Side-chain changes in a minibinder against 4-carboxymuconolactone decarboxylase

The target is 4-carboxymuconolactone decarboxylase from Pseudomonadota, an enzyme of aromatic compound breakdown, and the sequence used may cover only one domain. All structures and binding changes described here are computed predictions, not measurements.

Target sequence: MNEELYKKGQALRRRILGDKYVDAAAKNTSEFNRPFQELIAEYVWGTLWSRPGLDHRTRALINLGMLTAMGRTEEVKIYLRAAANVGVTPEDVREVFMQAAVYCGIPAALDSFRVAEAAFAEKEGAA

Starting sequence of the 83-residue binder: GDEEREALAEAQAEEVDRSMSAWNDDQDNPDIALNVIKADAEAGEYEAALRFYDAVREYQGKDFFADNPEAQEVVAELRRLLQ

Predicted structure:
Amino acid sequence: MNEELYKKGQALRRRILGDKYVDAAAKNTSEFNRPFQELIAEYVWGTLWSRPGLDHRTRALINLGMLTAMGRTEEVKIYLRAAANVGVTPEDVREVFMQAAVYCGIPAALDSFRVAEAAFAEKEGAA
Amino acid sequence: GDEEREALAEAQAEEVDRSMSAWNDDQDNPDIALNVIKADAEAGEYEAALRFYDAVREYQGKDFFADNPEAQEVVAELRRLLQ
């Protein structure tokens, strides 16, 4: 484990995904999965998301598309939770899933639309 | 000099992180959201500040900043700077 890279990655992860999410991941860390959690912090956040070539908004939009294509709805939810933090609006999300429908398939996009509608209704509350 | 610019940039980045952490802990508070906008603006990230403002209003409600006249002033200045 590269401790400096780990700390850098966890800081960015908290900035984008929020402390509650990262704290929950820490609580779910075990001796079995700890090397995997370290890889996530170092490789995903400390390395990839720290590269200056794309801004964080753009990386989030790309992830929403790729995760939709893979049918990874639980991971789509992660980036929907983080959307405001990186300046991604519901209109942006709609456009990504519309594009995914054309290039990756209607069923995958439908799953992501359903997840996003549930997430947006929860944030708006009863008002 | 270069050392002073790096120190300023690092301090600005730390303030963005601190303000975003506070926002993530309390996403119902427009004053905390405004601190993120101001931190981004001080770091020279004008477009990111405006995108955050717009996104927050889309998720929390169009009137989220209605009772915060400072937010309106900050956003107006950011739009002027980006012209």
């Amino acid at each position: 484990m590269n401790e400096e890279l780990y700390k850098k990655g966890q800081a960015l992860r908290r900035r984008i995904l929020g402390d509650k999410y990262v704290d929950a991941a820490a609580k779910n860390t075990s001796e079995f999965n700890r090397p995997f959690q370290e890889l996530i912090a170092e490789y995903v956040w400390g390395t990839l998301w720290s590269r200056p070539g794309l801004d964080h908004r753009t990386r989030a939009l790309i992830n929403l598309g790729m995760l939709t294509a893979m049918g990874r709805t639980e991971e789509v939810k992660i980036y929907l939770r983080a959307a405001a933090n990186v300046g991604v609006t519901p209109e942006d999300v709609r456009e990504v899933f519309m594009q995914a429908a054309v290039y990756c398939g209607i069923p995958a996009a439908l799953d992501s639309f359903r997840v996003a509608e549930a997430a947006f209704a929860e944030k708006e509350g009863a008002a | 000099g270069d050392e002073e610019r790096e120190a300023l940039a690092e301090a600005q980045a730390e303030e963005v992180d601190r303000s975003m952490s506070a926002w993530n802990d309390d996403q119902d508070n427009p004053d905390i959201a405004l601190n993120v906008i101001k931190a981004d603006a001080e770091a020279g990230e004008y477009e990111a500040a405006l995108r955050f403002y717009d996104a927050v209003r889309e998720y929390q409600g169009k009137d989220f900043f209605a009772d915060n006249p400072e937010a309106q002033e900050v956003v107006a200045e950011l739009r002027r700077l980006l012209q």

The site has two main parts. Binder helix 1 lies against a polar stretch of the target from Arg14 to Asp19 and also reaches target Asn85. Binder helix 3 covers the helix end and loop from target Ala83 to Pro90, with target Arg57 and Phe120 nearby. Each mutant carries one or more swaps in the binder and is compared with the parent sequence, meaning the best design up to that point.

For p.Met20Ile, p.Ser21Thr and p.Arg51Ala together, the prediction is that binding is sharply down. In the parent sequence, Met20 rests against target Arg15 and Asn85, Ser21 hydrogen-bonds to target Asp19, and Arg51 touches target Arg57. The mutant has no reliable pose. Two new β-branched residues may strain helix 1, but the three effects cannot be separated.

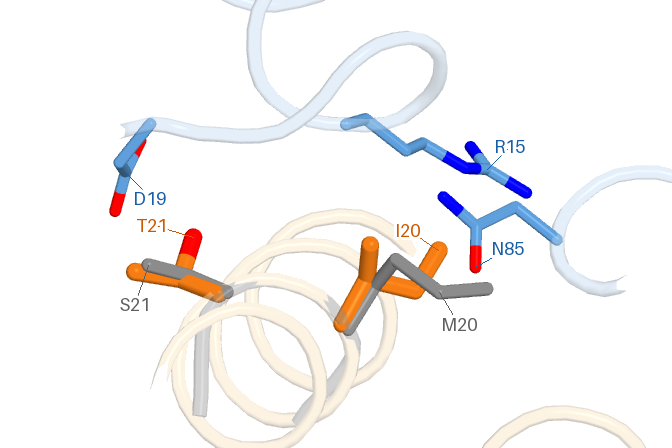
Swaps p.Met20Ile and p.Ser21Thr, overlaid on the parent pose near target Arg15, Asp19 and Asn85, with old side chains gray, new ones orange and target residues blue. Each close-up shows one of several predicted models, with close polar atoms joined by dashes; some don't hold up in repeat predictions, and the text doesn't count them.

With p.Arg51Leu alone, the modelled interface is likely worse than that of the parent sequence. Leucine removes a positive charge from beside the equally positive target Arg57, yet the binder no longer docks convincingly. The long arginine side chain may contribute more through packing than it costs in repulsion.

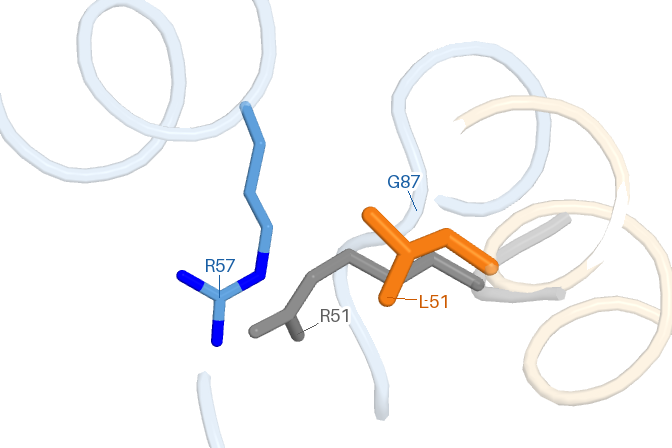
Swap p.Arg51Leu with target Arg57 and Gly87.

The combination of p.Arg51His, p.Ala55Val and p.Tyr59Leu appears highly detrimental to predicted binding. Parent Ala55 sits against target Ala84 and Gly87, while Tyr59 spreads over target Ala83, Ala84, Val88, Thr89, Pro90, Phe120 and Lys123. All three swaps alter contacts made by helix 3, and the model cannot place the mutant with confidence.

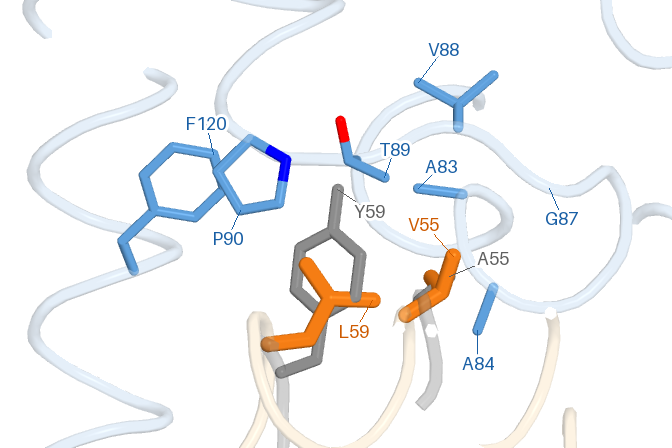
Swaps p.Tyr59Leu and p.Ala55Val with target Ala83, Ala84, Gly87, Pro90 and Phe120.

For p.Tyr59Leu on its own, computed binding falls steeply, and no dependable pose remains. Leucine is hydrophobic, but it lacks both the broad ring and the hydrogen bond that tyrosine makes to the backbone of target Val88. This swap could therefore account for the preceding result by itself.

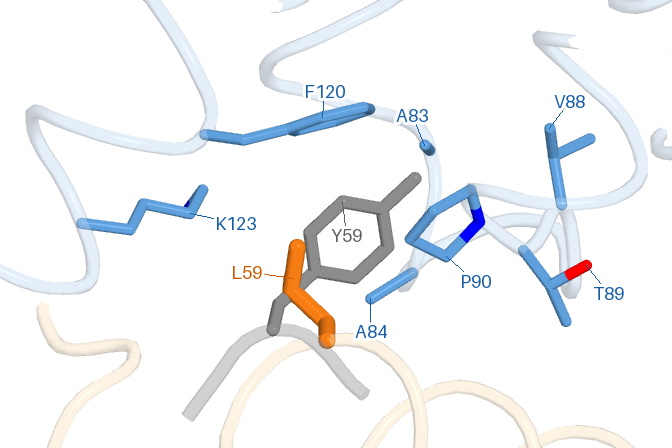
Swap p.Tyr59Leu with target Ala83, Val88, Pro90 and Phe120.

The predicted interface for p.Val56Ala is likely much poorer than the parent's. Val56 only grazes target Ala84, so its contacts do not explain why the mutant's placement becomes uncertain. The valine may support the binder's own helix packing.

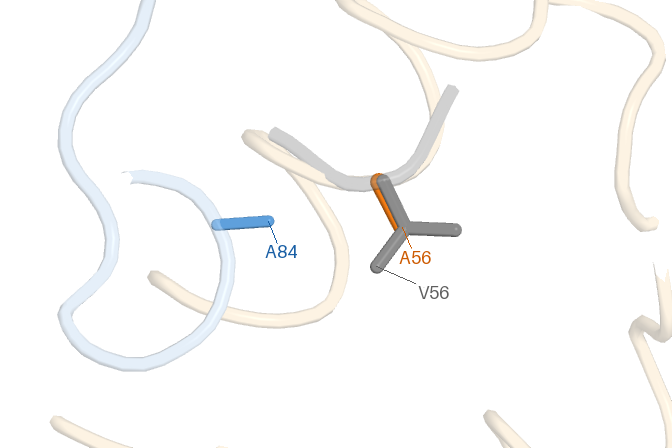
Swap p.Val56Ala with target Ala84.

Together, p.Ser21Lys, p.Arg51Tyr and p.Val56Ile appear very harmful to modelled binding. Lysine could in principle replace the serine's hydrogen bond to target Asp19 with a salt bridge, but no credible complex emerges to show one. The ring introduced near target Arg57 and the larger residue near target Ala84 are also possible causes.

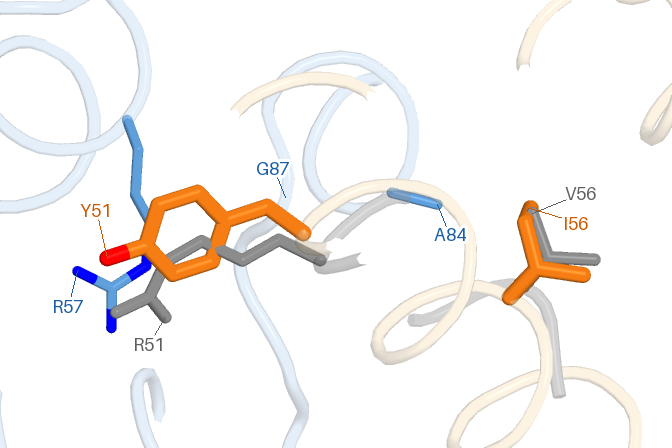
Swaps p.Arg51Tyr and p.Val56Ile with target Arg57, Ala84 and Gly87.

The forecast for p.Arg51Thr, p.Ala55Leu and p.Tyr59Ile is a large drop in binding. The mutant, whose docking is unresolved, adds bulk opposite target Gly87, shortens the side chain beside target Arg57 and gives up the tyrosine ring. Isoleucine plausibly shares the shortcomings of leucine at position 59, although it is not tested alone.

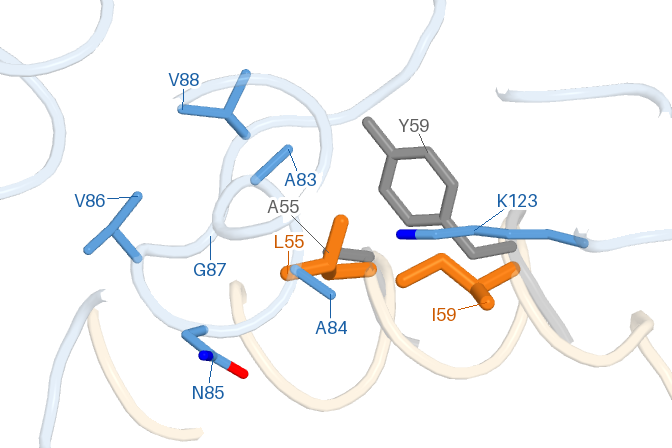
Swaps p.Tyr59Ile and p.Ala55Leu, overlaid on the parent pose near target Ala83, Ala84, Gly87 and Val88.

With p.Met20Gln, p.Asn24Arg and p.Arg51Ala, the computed interface is likely far worse than that of the parent sequence. Parent Asn24 lies against target Gly18 and hydrogen-bonds to target Asn85 and the backbone of target Arg14. Arginine brings a long cation toward target Arg14 and Arg15, while glutamine makes position 20 more polar. Either may contribute, as may the loss of Arg51, but there is no trustworthy pose to inspect.

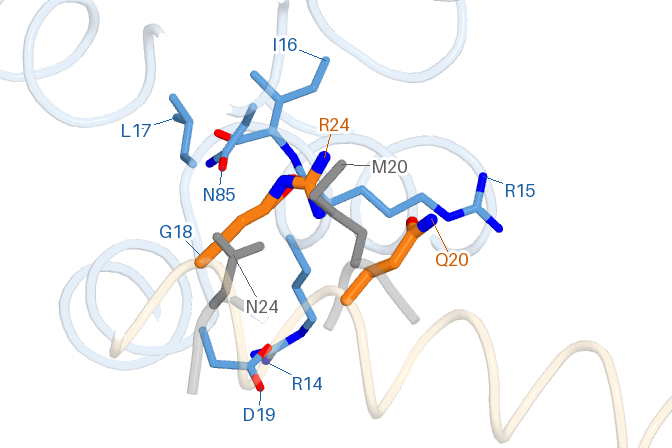
Swaps p.Asn24Arg and p.Met20Gln with target Arg14, Arg15, Gly18, Asp19 and Asn85.

The set p.Asp17Glu, p.Trp23Gln and p.Asn24Ser appears strongly unfavorable for predicted binding. Asp17 makes only glancing contact with target Arg15, whereas Trp23 and Asn24 both hydrogen-bond to target Asn85. Their smaller replacements may fall short of it, although the mutant's position is too uncertain to tell.

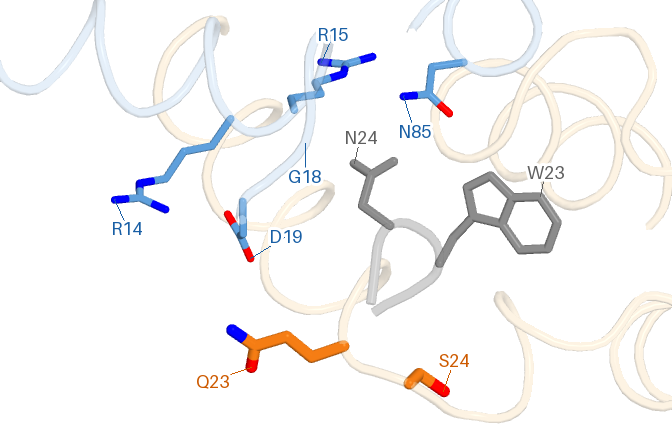
Swaps p.Asn24Ser and p.Trp23Gln, overlaid on the parent pose near target Arg14, Gly18 and Asn85.

For p.Tyr59Lys, binding is expected to be far weaker, again without a well-defined complex. Lysine has length and can donate a hydrogen bond, but it offers no flat surface to target Pro90 and Phe120, and it brings a like charge toward target Lys123. As with leucine, the missing ring is a likely cause.

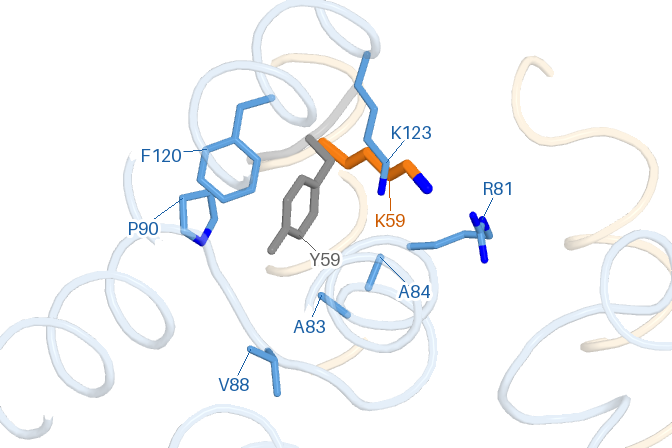
Swap p.Tyr59Lys, overlaid on the parent pose near target Val88, Pro90, Phe120 and Lys123.

The modelled interface for p.Met20Phe, p.Asp25Phe and p.Ala55Asp is likely much worse than the parent's. Replacing Asp25 removes a like-charge pairing with target Asp19. However, the mutant also sets a rigid ring against target Arg15 and a charge against target Ala84 and Gly87, and it finds no secure placement. No single swap can be blamed.

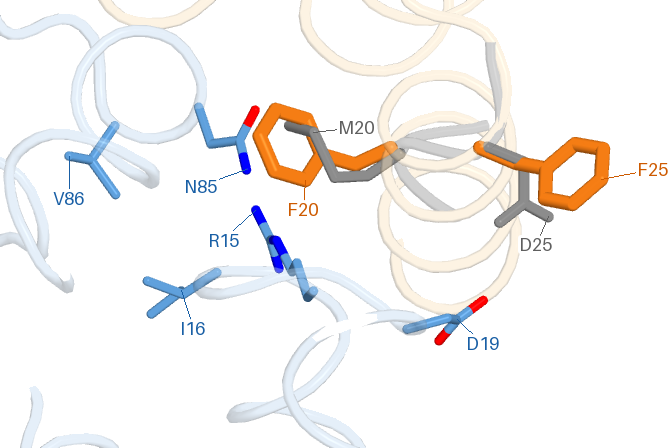
Swaps p.Met20Phe and p.Asp25Phe, overlaid on the parent pose near target Arg15, Asp19 and Asn85.

The swap p.Asp25Asn appears inconsequential for predicted binding. The neutral amide ends the charge conflict with target Asp19 and only brushes that residue, which suggests that the repulsion costs little. The parent sequence keeps Asp25.

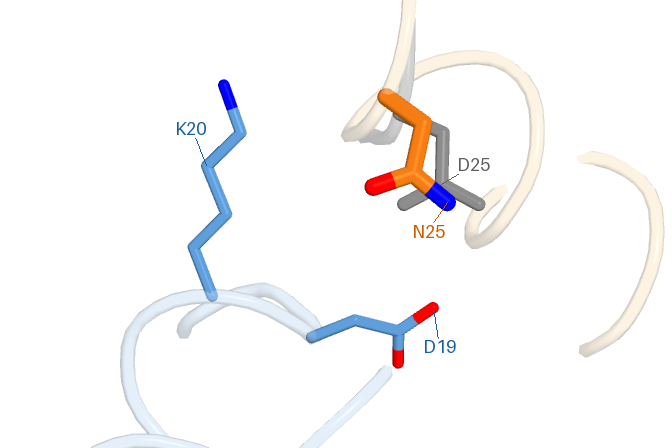
Swap p.Asp25Asn with target Asp19 and Lys20.

For p.Asp17Asn, p.Phe52Met and p.Ala55Met, the model points to a severe loss of predicted binding. Parent Phe52 packs against target Ala84 and Asn85. The mutant trades that ring for a flexible chain and adds bulk at position 55, either of which may explain the lack of a settled pose. The role of Asn17, near target Arg15, cannot be judged here.

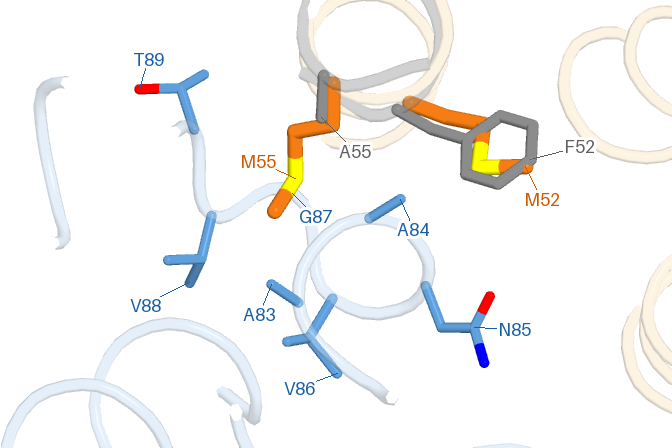
Swaps p.Ala55Met and p.Phe52Met, overlaid on the parent pose near target Ala84, Asn85 and Gly87.

With p.Val16Gln, p.Asp17Asn and p.Tyr59Trp, the predicted interface is likely better than that of the parent sequence. Trp59 keeps most of the tyrosine's packing, still hydrogen-bonds to the backbone of target Val88, and extends to target Val93. Gln16 lies against target Arg15 as valine did, and Asn17 lightly touches target Ala11 and Arg15. The unchanged binder residue Glu45 gains a salt bridge with target Arg15. The larger ring is a plausible contributor, but no mutant isolates it. All three swaps are carried forward into a new parent sequence.

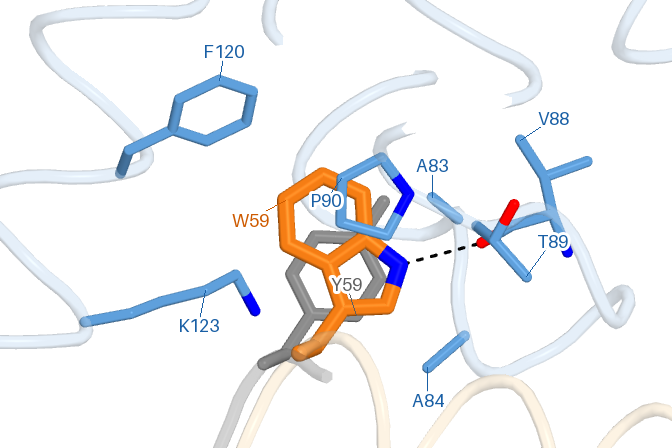
Swap p.Tyr59Trp with target Ala83, Ala84, Val88, Pro90 and Phe120.

On this background, p.Ala55Tyr appears highly detrimental to computed binding. Alanine fits closely against target Ala84 and Gly87, where a ring probably has no room, and the mutant yields no reliable arrangement of the two chains.

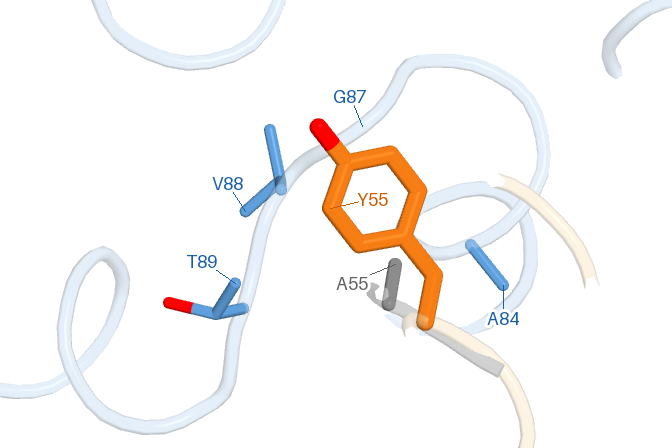
Swap p.Ala55Tyr with target Ala84, Gly87, Val88 and Thr89.

For p.Ala55Ser, the prediction is that binding is far down. Serine stays against target Gly87 and even gains a hydrogen bond to the backbone of target Ala84, so the contacts do not account for the loss. Burying a hydroxyl may cost more than the bond returns, and serine favors helices less than alanine does. Taken with the tyrosine result, this suggests that position 55 needs to be both small and nonpolar.

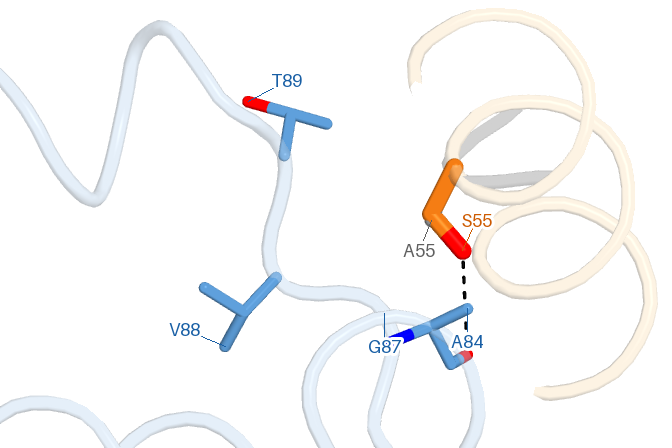
Swap p.Ala55Ser with target Ala84, Gly87, Val88 and Thr89.

The modelled interface for p.Asn24Glu is likely far better than that of the parent sequence. In the parent, Asn24 touches target Gly18 and hydrogen-bonds to target Asn85. Glu24 instead packs against target Gly18 and Asp19 and hydrogen-bonds to the backbone of target Asp19 and Lys20. A carboxylate suits the exposed amide groups at the start of a helix, and this capping probably outweighs the nearby negative charge of target Asp19.

Elsewhere, binder Gln16 gains a hydrogen bond to target Arg15, and Asn17 gains one to the backbone of target Ala11. Binder Trp23 loses its bond to target Asn85, and Glu47 comes near the like-charged target Asp55. The swap is retained.

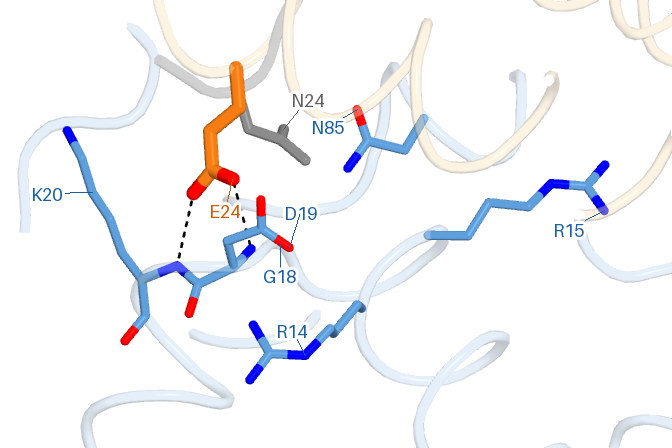
Swap p.Asn24Glu with target Gly18, Asp19, Lys20 and Asn85.

The best design overall carries p.Val16Gln, p.Asp17Asn, p.Asn24Glu and p.Tyr59Trp. It is predicted to bind far better than the starting design, and its interface is modelled with confidence.

Final sequence: GDEEREALAEAQAEEQNRSMSAWEDDQDNPDIALNVIKADAEAGEYEAALRFYDAVREWQGKDFFADNPEAQEVVAELRRLLQ

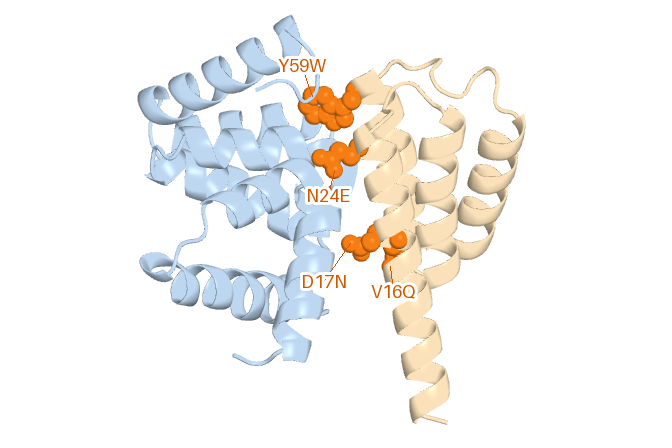
The whole final complex, with the target pale blue, the binder pale orange and the side chains that differ from the start as orange spheres.

On binder helix 3, the predictions favor a large aromatic residue at position 59 that covers the patch around target Ala83, Pro90 and Phe120 and donates a hydrogen bond to the backbone of target Val88. They also favor alanine at 55, valine over alanine at 56 and arginine over leucine at 51. On helix 1, they favor glutamate at 24, facing the backbone of target Asp19 and Lys20. The best design surrounds target Arg15 with Gln16, Met20 and the loop residue Glu45, and keeps Asn17, Ser21 and Phe52 in contact with the target, though none of these is tested singly.

The predictions argue against leucine or lysine at 59 and against bulk or polarity at 55. They give no support to removing a like-charge pair merely because it is present, or to assuming that an added hydrogen bond always strengthens predicted binding.